Shaping a Minibinder for a Luciferase-like Protein

The target is a bacterial luciferase-like domain-containing protein, possibly just one domain of it. The site centres on a strand near its N-terminus, with neighbouring helices and loops.

Target sequence: MHYGVCIFPTDYSIRIDELARAAEERGFESLFVTEHTHIPASRRTPFPGGTELPREYSHTLDPFVALTAAAAVTRTLKVGTGICLVIEHDPITLAKQVASLDVLSGGRFLFGIGGGWNAEEMENHGTAFKTRFRLLRERVLAMKEIWTKDAAAFHGHAAAGRGLLRRLVPARARGGRDPSGARRPRGPRGARRA

Starting 79-residue binder: MPRITITYTDDDDDDDDDDDEDNIRRAFQLAFDLIRPTASEDDPEAHIDARSFTEGGRRQVILKIRGKYNLLYIFMNYN

This is the structural model for those sequences.
């Protein structure tokens, strides 16, 4: 039996470092955190989980900051995004964040990715909702180029300086979130951990 | 001591649920053990919505735990 925990870490929740220590001490295999960069005031897209949007959704901490704090106080606990909204991030910057957390966690980072449900949230980042899975694939491929090559090319550009990057082991999961409210990370296709 | 309300839902149409009771009990014990040291006198209740299902040929249990200050999920996979 394998068990893990996923939290919406907020400015008013249990501290993520306290939860990480508690989970590791109790034999949890993994700790995941959720992501929303913001909740748009318009609320045109209804919450898929039912009636009201939980308060936590507008208060969640940045997942990479939270997971770094969790990794720093643990030795064996896997830490991951459940899930990272890749379509809301610049792939060059995100690739560095992922690689840096992988180094700092000693290879314990599980990079869970997904397309999200809030059209207005991603539109504020310049992503059209209908393109989200195509863009997700494109950004994952761009990050894999950055992680695995001395010079990477995507969208007709090259990037250099990949000495920090490590291969990420894909998180073994069902695709994204299931309808029952489960949070299951899904790694990028072909992503490797060091 | 926090007041705990529990709701259980089995989402499968295949009824292999005899082992689920033991796994659900273990999941609740893990939830109590995790919540207890993180609970405060200012967090007087928690709601636990427990779900079990099969996906990809594996049985899974998920506990959604909501208190005043915390929203978290405990998930378990078993063969």
């Amino acid at each position: 039996m394998h068990y893990g925990v996923c939290i919406f870490p907020t400015d008013y929740s249990i501290r993520i470092d306290e939860l990480a220590r508690a989970a590791e001490e109790r034999g949890f295999e993994s700790l995941f955190v959720t992501e929303h960069t913001h909740i748009p005031a318009s609320r045109r897209t209804p919450f898929p989980g039912g009636t009201e949007l939980p308060r936590e959704y507008s208060h969640t901490l940045d997942p990479f900051v939270a997971l770094t704090a969790a990794a720093a106080v643990t030795r064996t606990l896997k830490v991951g995004t459940g899930i990272c909204l890749v379509i809301e991030h610049d792939p060059i910057t995100l690739a560095k964040q992922v690689a840096s957390l992988d180094v700092l966690s000693g290879g314990r980072f599980l990079f869970g990715i997904g397309g999200g449900w809030n059209a207005e949230e991603m539109e504020n980042h310049g992503t059209a909702f209908k393109t989200r899975f195509r863009l997700l694939r494109e950004r994952v491929l761009a990050m894999k180029e950055i992680w695995t090559k001395d010079a990477a090319a995507f969208h007709g550009h090259a990037a250099a300086g990949r000495g920090l990057l490590r291969r990420l082991v894909p998180a073994r999961a069902r695709g994204g979130r299931d309808p029952s409210g489960a949070r299951r990370p899904r790694g990028p296709r072909g992503a490797r951990r060091a | 001591m926090p007041r705990i309300t529990i709701t259980y839902t089995d989402d499968d149409d295949d009824d292999d649920d005899d082992d689920d009771e033991d796994n659900i009990r273990r999941a609740f014990q893990l939830a109590f053990d995790l919540i207890r040291p993180t609970a405060s006198e200012d967090d007087p209740e928690a709601h636990i919505d427990a779900r079990s299902f099969t996906e990809g040929g594996r049985r899974q249990v998920i506990l959604k735990i909501r208190g005043k200050y915390n929203l978290l999920y405990i998930f378990m996979n078993y063969n």

Every structure and outcome here is computed, and none comes from measurement. The binder pairs its fourth strand with the target's strand and rests its first helix alongside. Each candidate makes replacements in the incumbent, the best binder so far.

What comes of changing tyrosine 69 to asparagine, asparagine 70 to serine and isoleucine 74 to valine? Predicted affinity is higher, making this the incumbent. The smaller side chains still reach target Tyr12, the Ile14 backbone and Phe28, respectively. The binder shifts, its helix gaining contacts with target Tyr3 and its Asn77 hydrogen-bonding to target Glu29. No single replacement can take the credit.

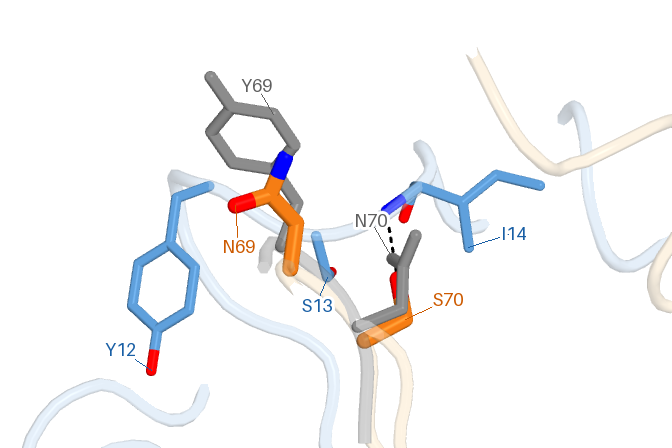
Asparagine 70 to serine and tyrosine 69 to asparagine, old side chains gray and new orange, with target Tyr12, Ser13 and Ile14 blue. In every panel, a dashed line is a polar contact in that particular model; the text counts only contacts that most of the models share.

How about lysine 64 to arginine with tyrosine 73 to proline? The candidate greatly underperforms in silico, with no reliable placement. Binder Tyr73 had hydrogen-bonded backbone to backbone with target Cys6. Proline lacks an amide hydrogen, so it plausibly disrupts strand pairing.

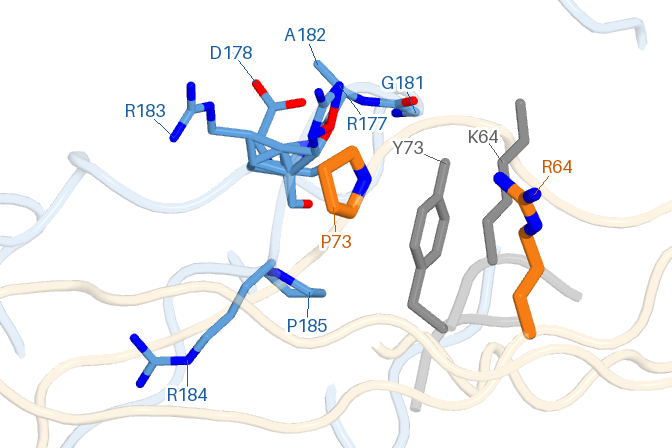
Tyrosine 73 to proline and lysine 64 to arginine, with target Arg177, Asp178 and Arg183.

What if asparagine 69 goes to tyrosine and asparagine 77 to tyrosine? Predicted affinity is lower. Binder Tyr77 adds packing against target His2, Tyr3 and Glu29, but binder Tyr69 only grazes target Tyr12, where asparagine had rested. The loss at this loop may outweigh the gain.

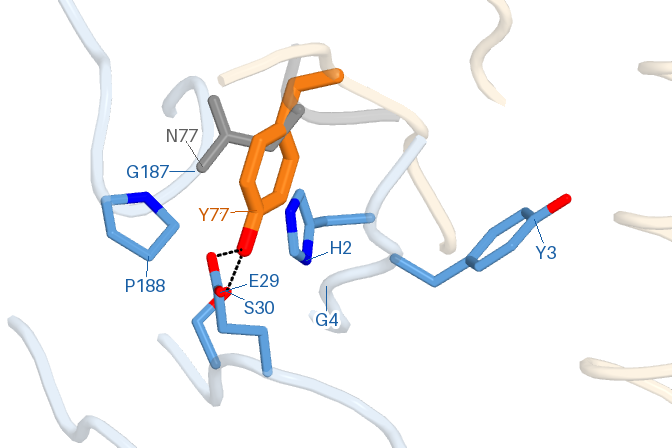
Asparagine 77 to tyrosine, with target His2, Tyr3, Glu29 and Ser30.

What follows from leucine 71 to glutamine, leucine 72 to serine and asparagine 77 to valine? They are predicted to destabilize the complex severely. Position 72 gives up hydrophobic contact with target Val5, Ile7 and Leu19, a patch serine probably suits poorly. As the binder moves, positions 71 and 77 lose backbone pairing with target Phe8 and His2.

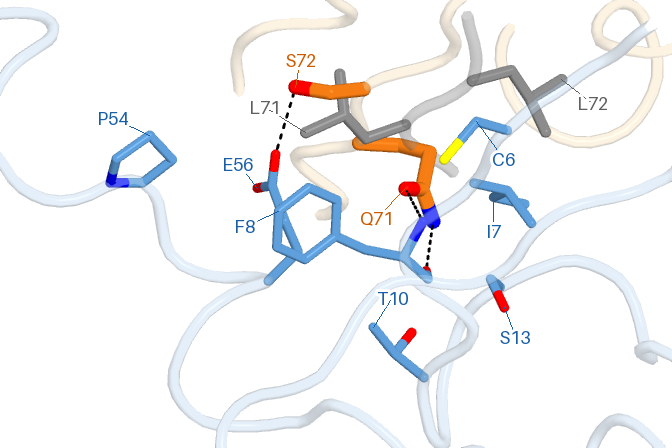
Leucine 71 to glutamine and leucine 72 to serine, with target Ile7, Phe8 and Glu56.

How do arginine 26 to tryptophan, phenylalanine 53 to tyrosine and phenylalanine 75 to leucine fare? Predicted affinity is far lower, and no dependable arrangement emerges. Binder Arg26 had touched target Tyr3, while binder Phe75 covered target Gly4, Val5 and Phe32. A ring may fill the space over glycine better than leucine does.

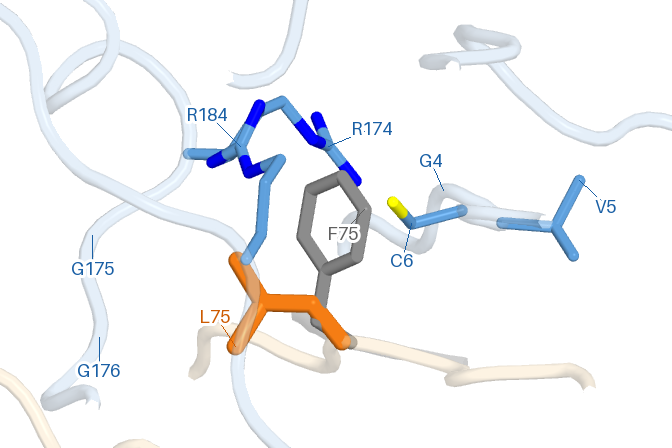
Phenylalanine 75 to leucine, with target Gly4, Val5 and Cys6.

And leucine 71 to lysine, tyrosine 73 to phenylalanine and valine 74 to isoleucine? This candidate underperforms badly in silico, leaving its position uncertain. Lysine brings charge where leucine lay against target Phe8, and phenylalanine lacks the hydroxyl for bonding to the backbone of target Pro179. Either could contribute.

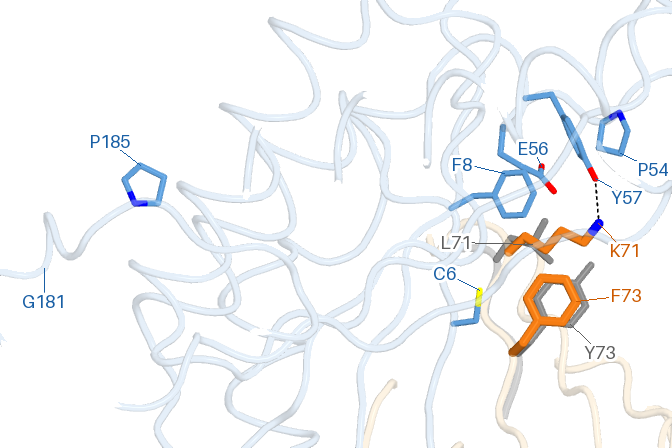
Tyrosine 73 to phenylalanine and leucine 71 to lysine, with target Cys6, Phe8 and Glu56.

What happens with asparagine 69 to lysine, serine 70 to glutamine and valine 74 to isoleucine? Predicted affinity is much lower. Binder Gln70 adds contact with target Ser13, and binder Ile74 with target Val5, but the lysine only brushes target Tyr12 and the binder shifts. These contacts do not explain so large a drop.

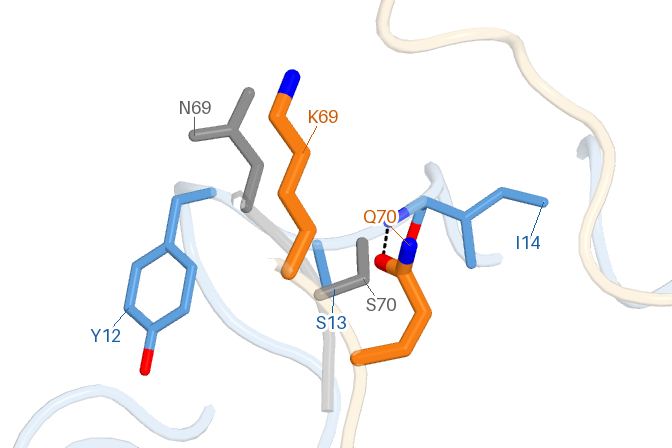
Serine 70 to glutamine and asparagine 69 to lysine, with target Tyr12, Ser13 and Ile14.

What of leucine 34 to phenylalanine, glutamate 55 to methionine and methionine 76 to alanine? The set is predicted to destabilize the complex greatly. Binder Phe34 gains target Ala23 but loses Val5 and Phe28, while position 55 leaves target Gly175 and position 76 leaves target Met1. The ring may be too bulky for its niche, and alanine too short.

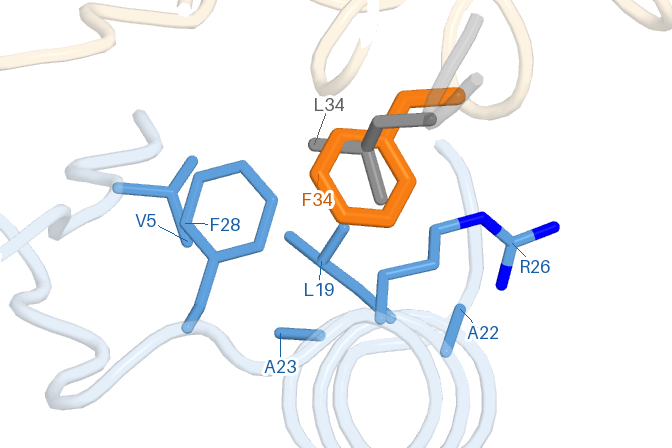
Leucine 34 to phenylalanine, with target Val5, Leu19, Ala22 and Phe28.

How does the binder take proline 37 to lysine with tyrosine 73 to arginine? In silico, it underperforms by a wide margin. Binder Arg73 keeps the backbone pairing but loses target Phe8 and Pro179, suggesting that pairing alone is insufficient. Binder Lys37 still touches target Arg26, now with a like charge, and binder Ser70 loses its bond to target Ile14.

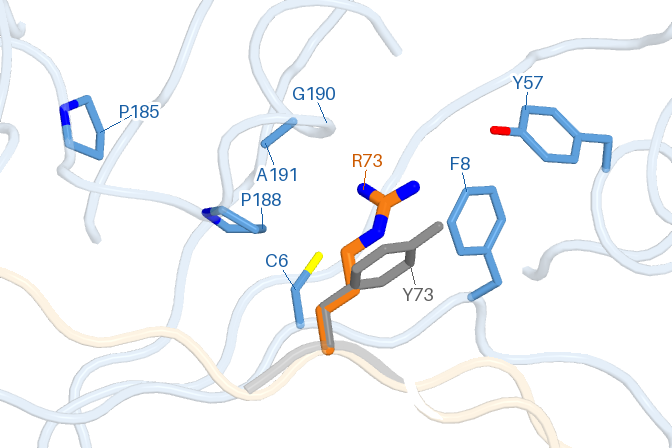
Tyrosine 73 to arginine, with target Cys6 and Phe8.

What results from arginine 51 to proline, glutamate 55 to arginine and leucine 72 to isoleucine? Predicted affinity is far lower, without a trustworthy model of the complex. Proline may distort the binder's second strand, and isoleucine may fit target Val5, Ile7 and Leu19 differently, but the causes cannot be separated.

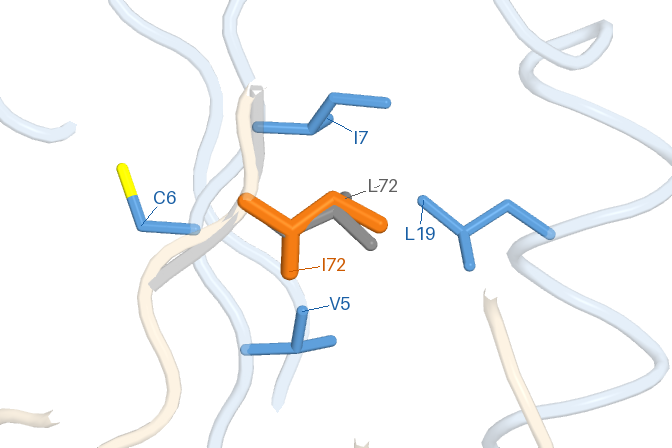
Leucine 72 to isoleucine, with target Val5, Ile7 and Leu19.

What about glutamate 55 to leucine, arginine 58 to serine and phenylalanine 75 to leucine? The candidate heavily underperforms in silico and finds no convincing fit. Binder Arg58 had no lasting contact to lose. Suspicion again falls on removing the ring over target Gly4 and Phe32, though that replacement is not isolated.

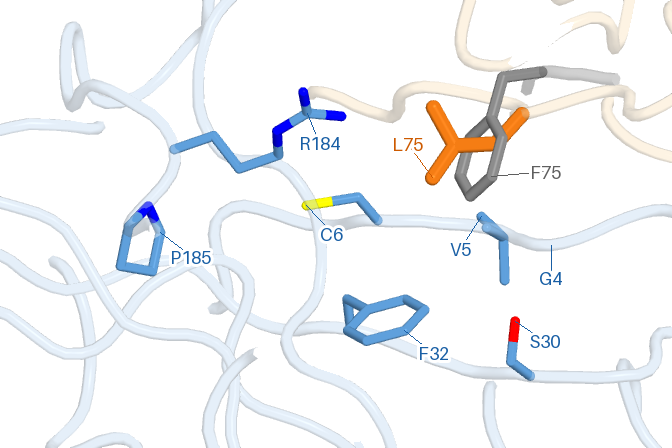
Phenylalanine 75 to leucine, with target Gly4, Val5 and Phe32.

Where do lysine 64 to arginine, asparagine 77 to serine and asparagine 79 to tyrosine lead? They are predicted to destabilize the complex. Positions 77 and 79 lose side-chain hydrogen bonds to target Glu29 and His2, and the binder's helix loses some contact with target Tyr3. The arginine merely skims target Pro54, probably too little to compensate.

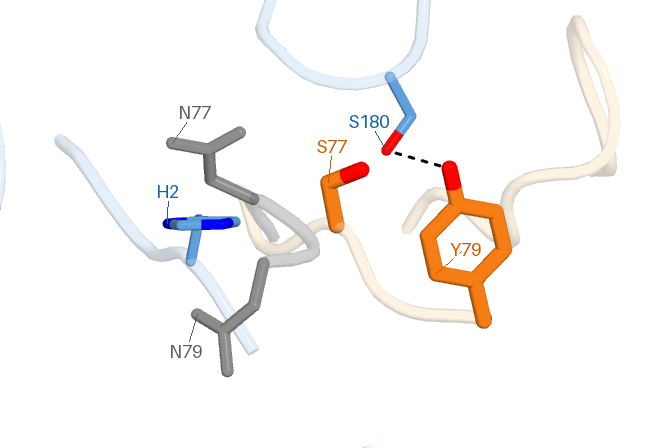
Asparagine 77 to serine and asparagine 79 to tyrosine, with target His2 and Ser180.

How about phenylalanine 53 to tryptophan with asparagine 77 to tyrosine? This candidate outperforms the incumbent in silico and succeeds it. Binder Tyr77 keeps its backbone pairing, lies against target His2, Tyr3 and Glu29, and hydrogen-bonds to target Ser30. Binder Trp53 makes no persistent contact, so tyrosine seems the likelier contributor, and the earlier setback with it may reflect position 69.

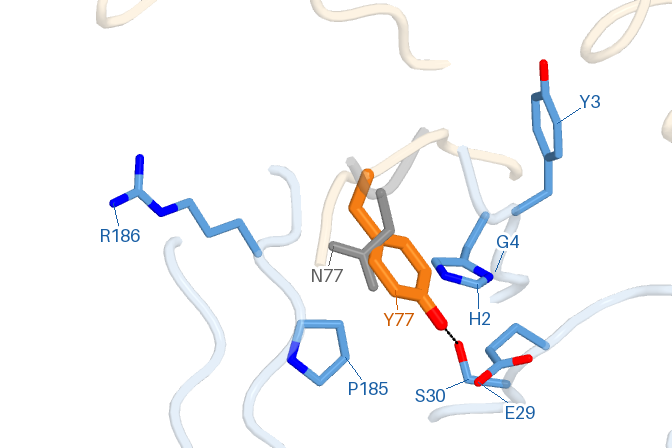
Asparagine 77 to tyrosine, with target His2, Tyr3, Glu29 and Ser30.

What comes of leucine 71 to isoleucine, tyrosine 73 to valine and phenylalanine 75 to serine? Predicted affinity is much lower. Backbone pairing survives, but position 73 loses target Phe8, and position 75 trades packing against target Gly4, Val5 and Phe32 for Arg189. The aromatic side chains appear to supply much of the grip.

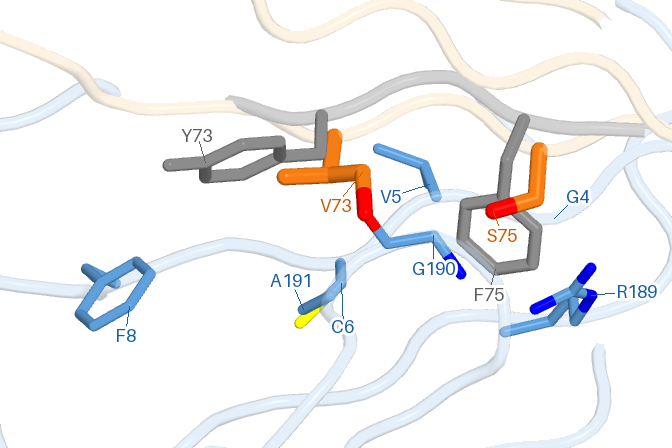
Phenylalanine 75 to serine and tyrosine 73 to valine, with target Gly4, Val5, Phe8 and Arg189.

What happens with proline 37 to valine, glutamate 55 to lysine and glutamine 60 to tyrosine? Together they are predicted to stabilize the complex, and all carry forward. Binder Val37 meets target Ala22, although binder Leu34 loses target Leu19 and Ala22. Neither the lysine nor the tyrosine steadily touches the target, so the contacts explain the gain only partly.

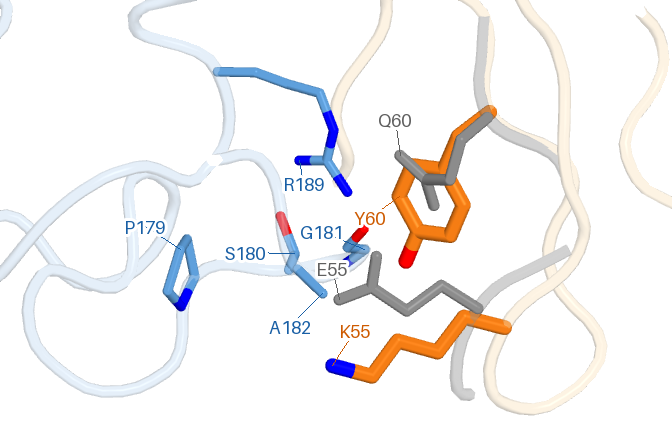
Glutamate 55 to lysine and glutamine 60 to tyrosine, with target Pro179, Ser180 and Arg189.

What if serine 40 goes to aspartate and leucine 72 to isoleucine? Predicted affinity is essentially unchanged, and the incumbent stays. Position 40 remains off the interface, while binder Ile72 keeps target Ile7 but loses Leu19. A similar hydrophobic residue seems tolerable here.

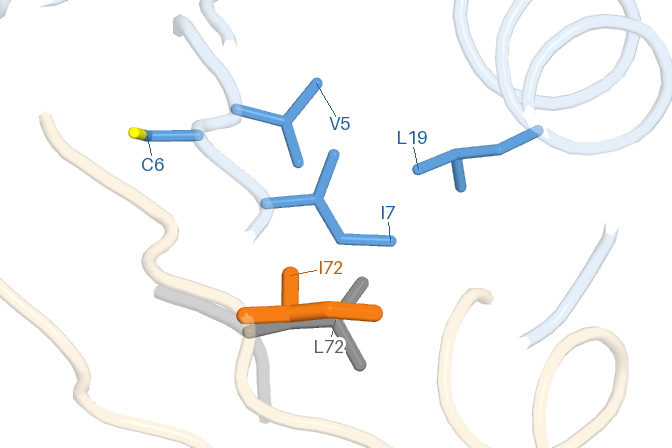
Leucine 72 to isoleucine, with target Val5, Ile7 and Leu19.

Which design is best overall? It carries Val37, Trp53, Lys55, Tyr60, Asn69, Ser70, Val74 and Tyr77, and its predicted affinity is far higher than the starting binder's. Its interface is confidently modelled, with binder Trp53 now against target Arg183.

Final sequence: MPRITITYTDDDDDDDDDDDEDNIRRAFQLAFDLIRVTASEDDPEAHIDARSWTKGGRRYVILKIRGKNSLLYVFMYYN

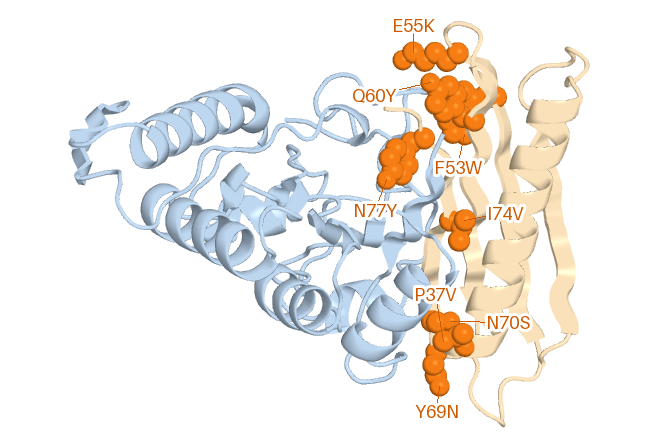
The final complex, target pale blue and binder pale orange, with side chains that differ from the start as orange spheres.

What does this target want from a binder? The predictions favor a strand whose positions 71, 73, 75 and 77 pair with the backbone of target Phe8, Cys6, Gly4 and His2. They favor leucine at 71 and tyrosine at 73 against target Phe8, leucine or isoleucine at 72 against target Ile7, phenylalanine at 75 over target Gly4, and tyrosine at 77 reaching target Ser30.

Binder Leu30, Leu34, Val74 and Met76 add hydrophobic cover around target Tyr3 and Phe28, binder Arg66 forms a salt bridge with target Glu56, and small polar residues appear to suit 69 and 70. Because the replacements come in groups, these preferences are inferences. The predictions argue against proline within the strands, polar residues at 71 and 72, extra bulk at 34, and removing the rings at 73 and 75.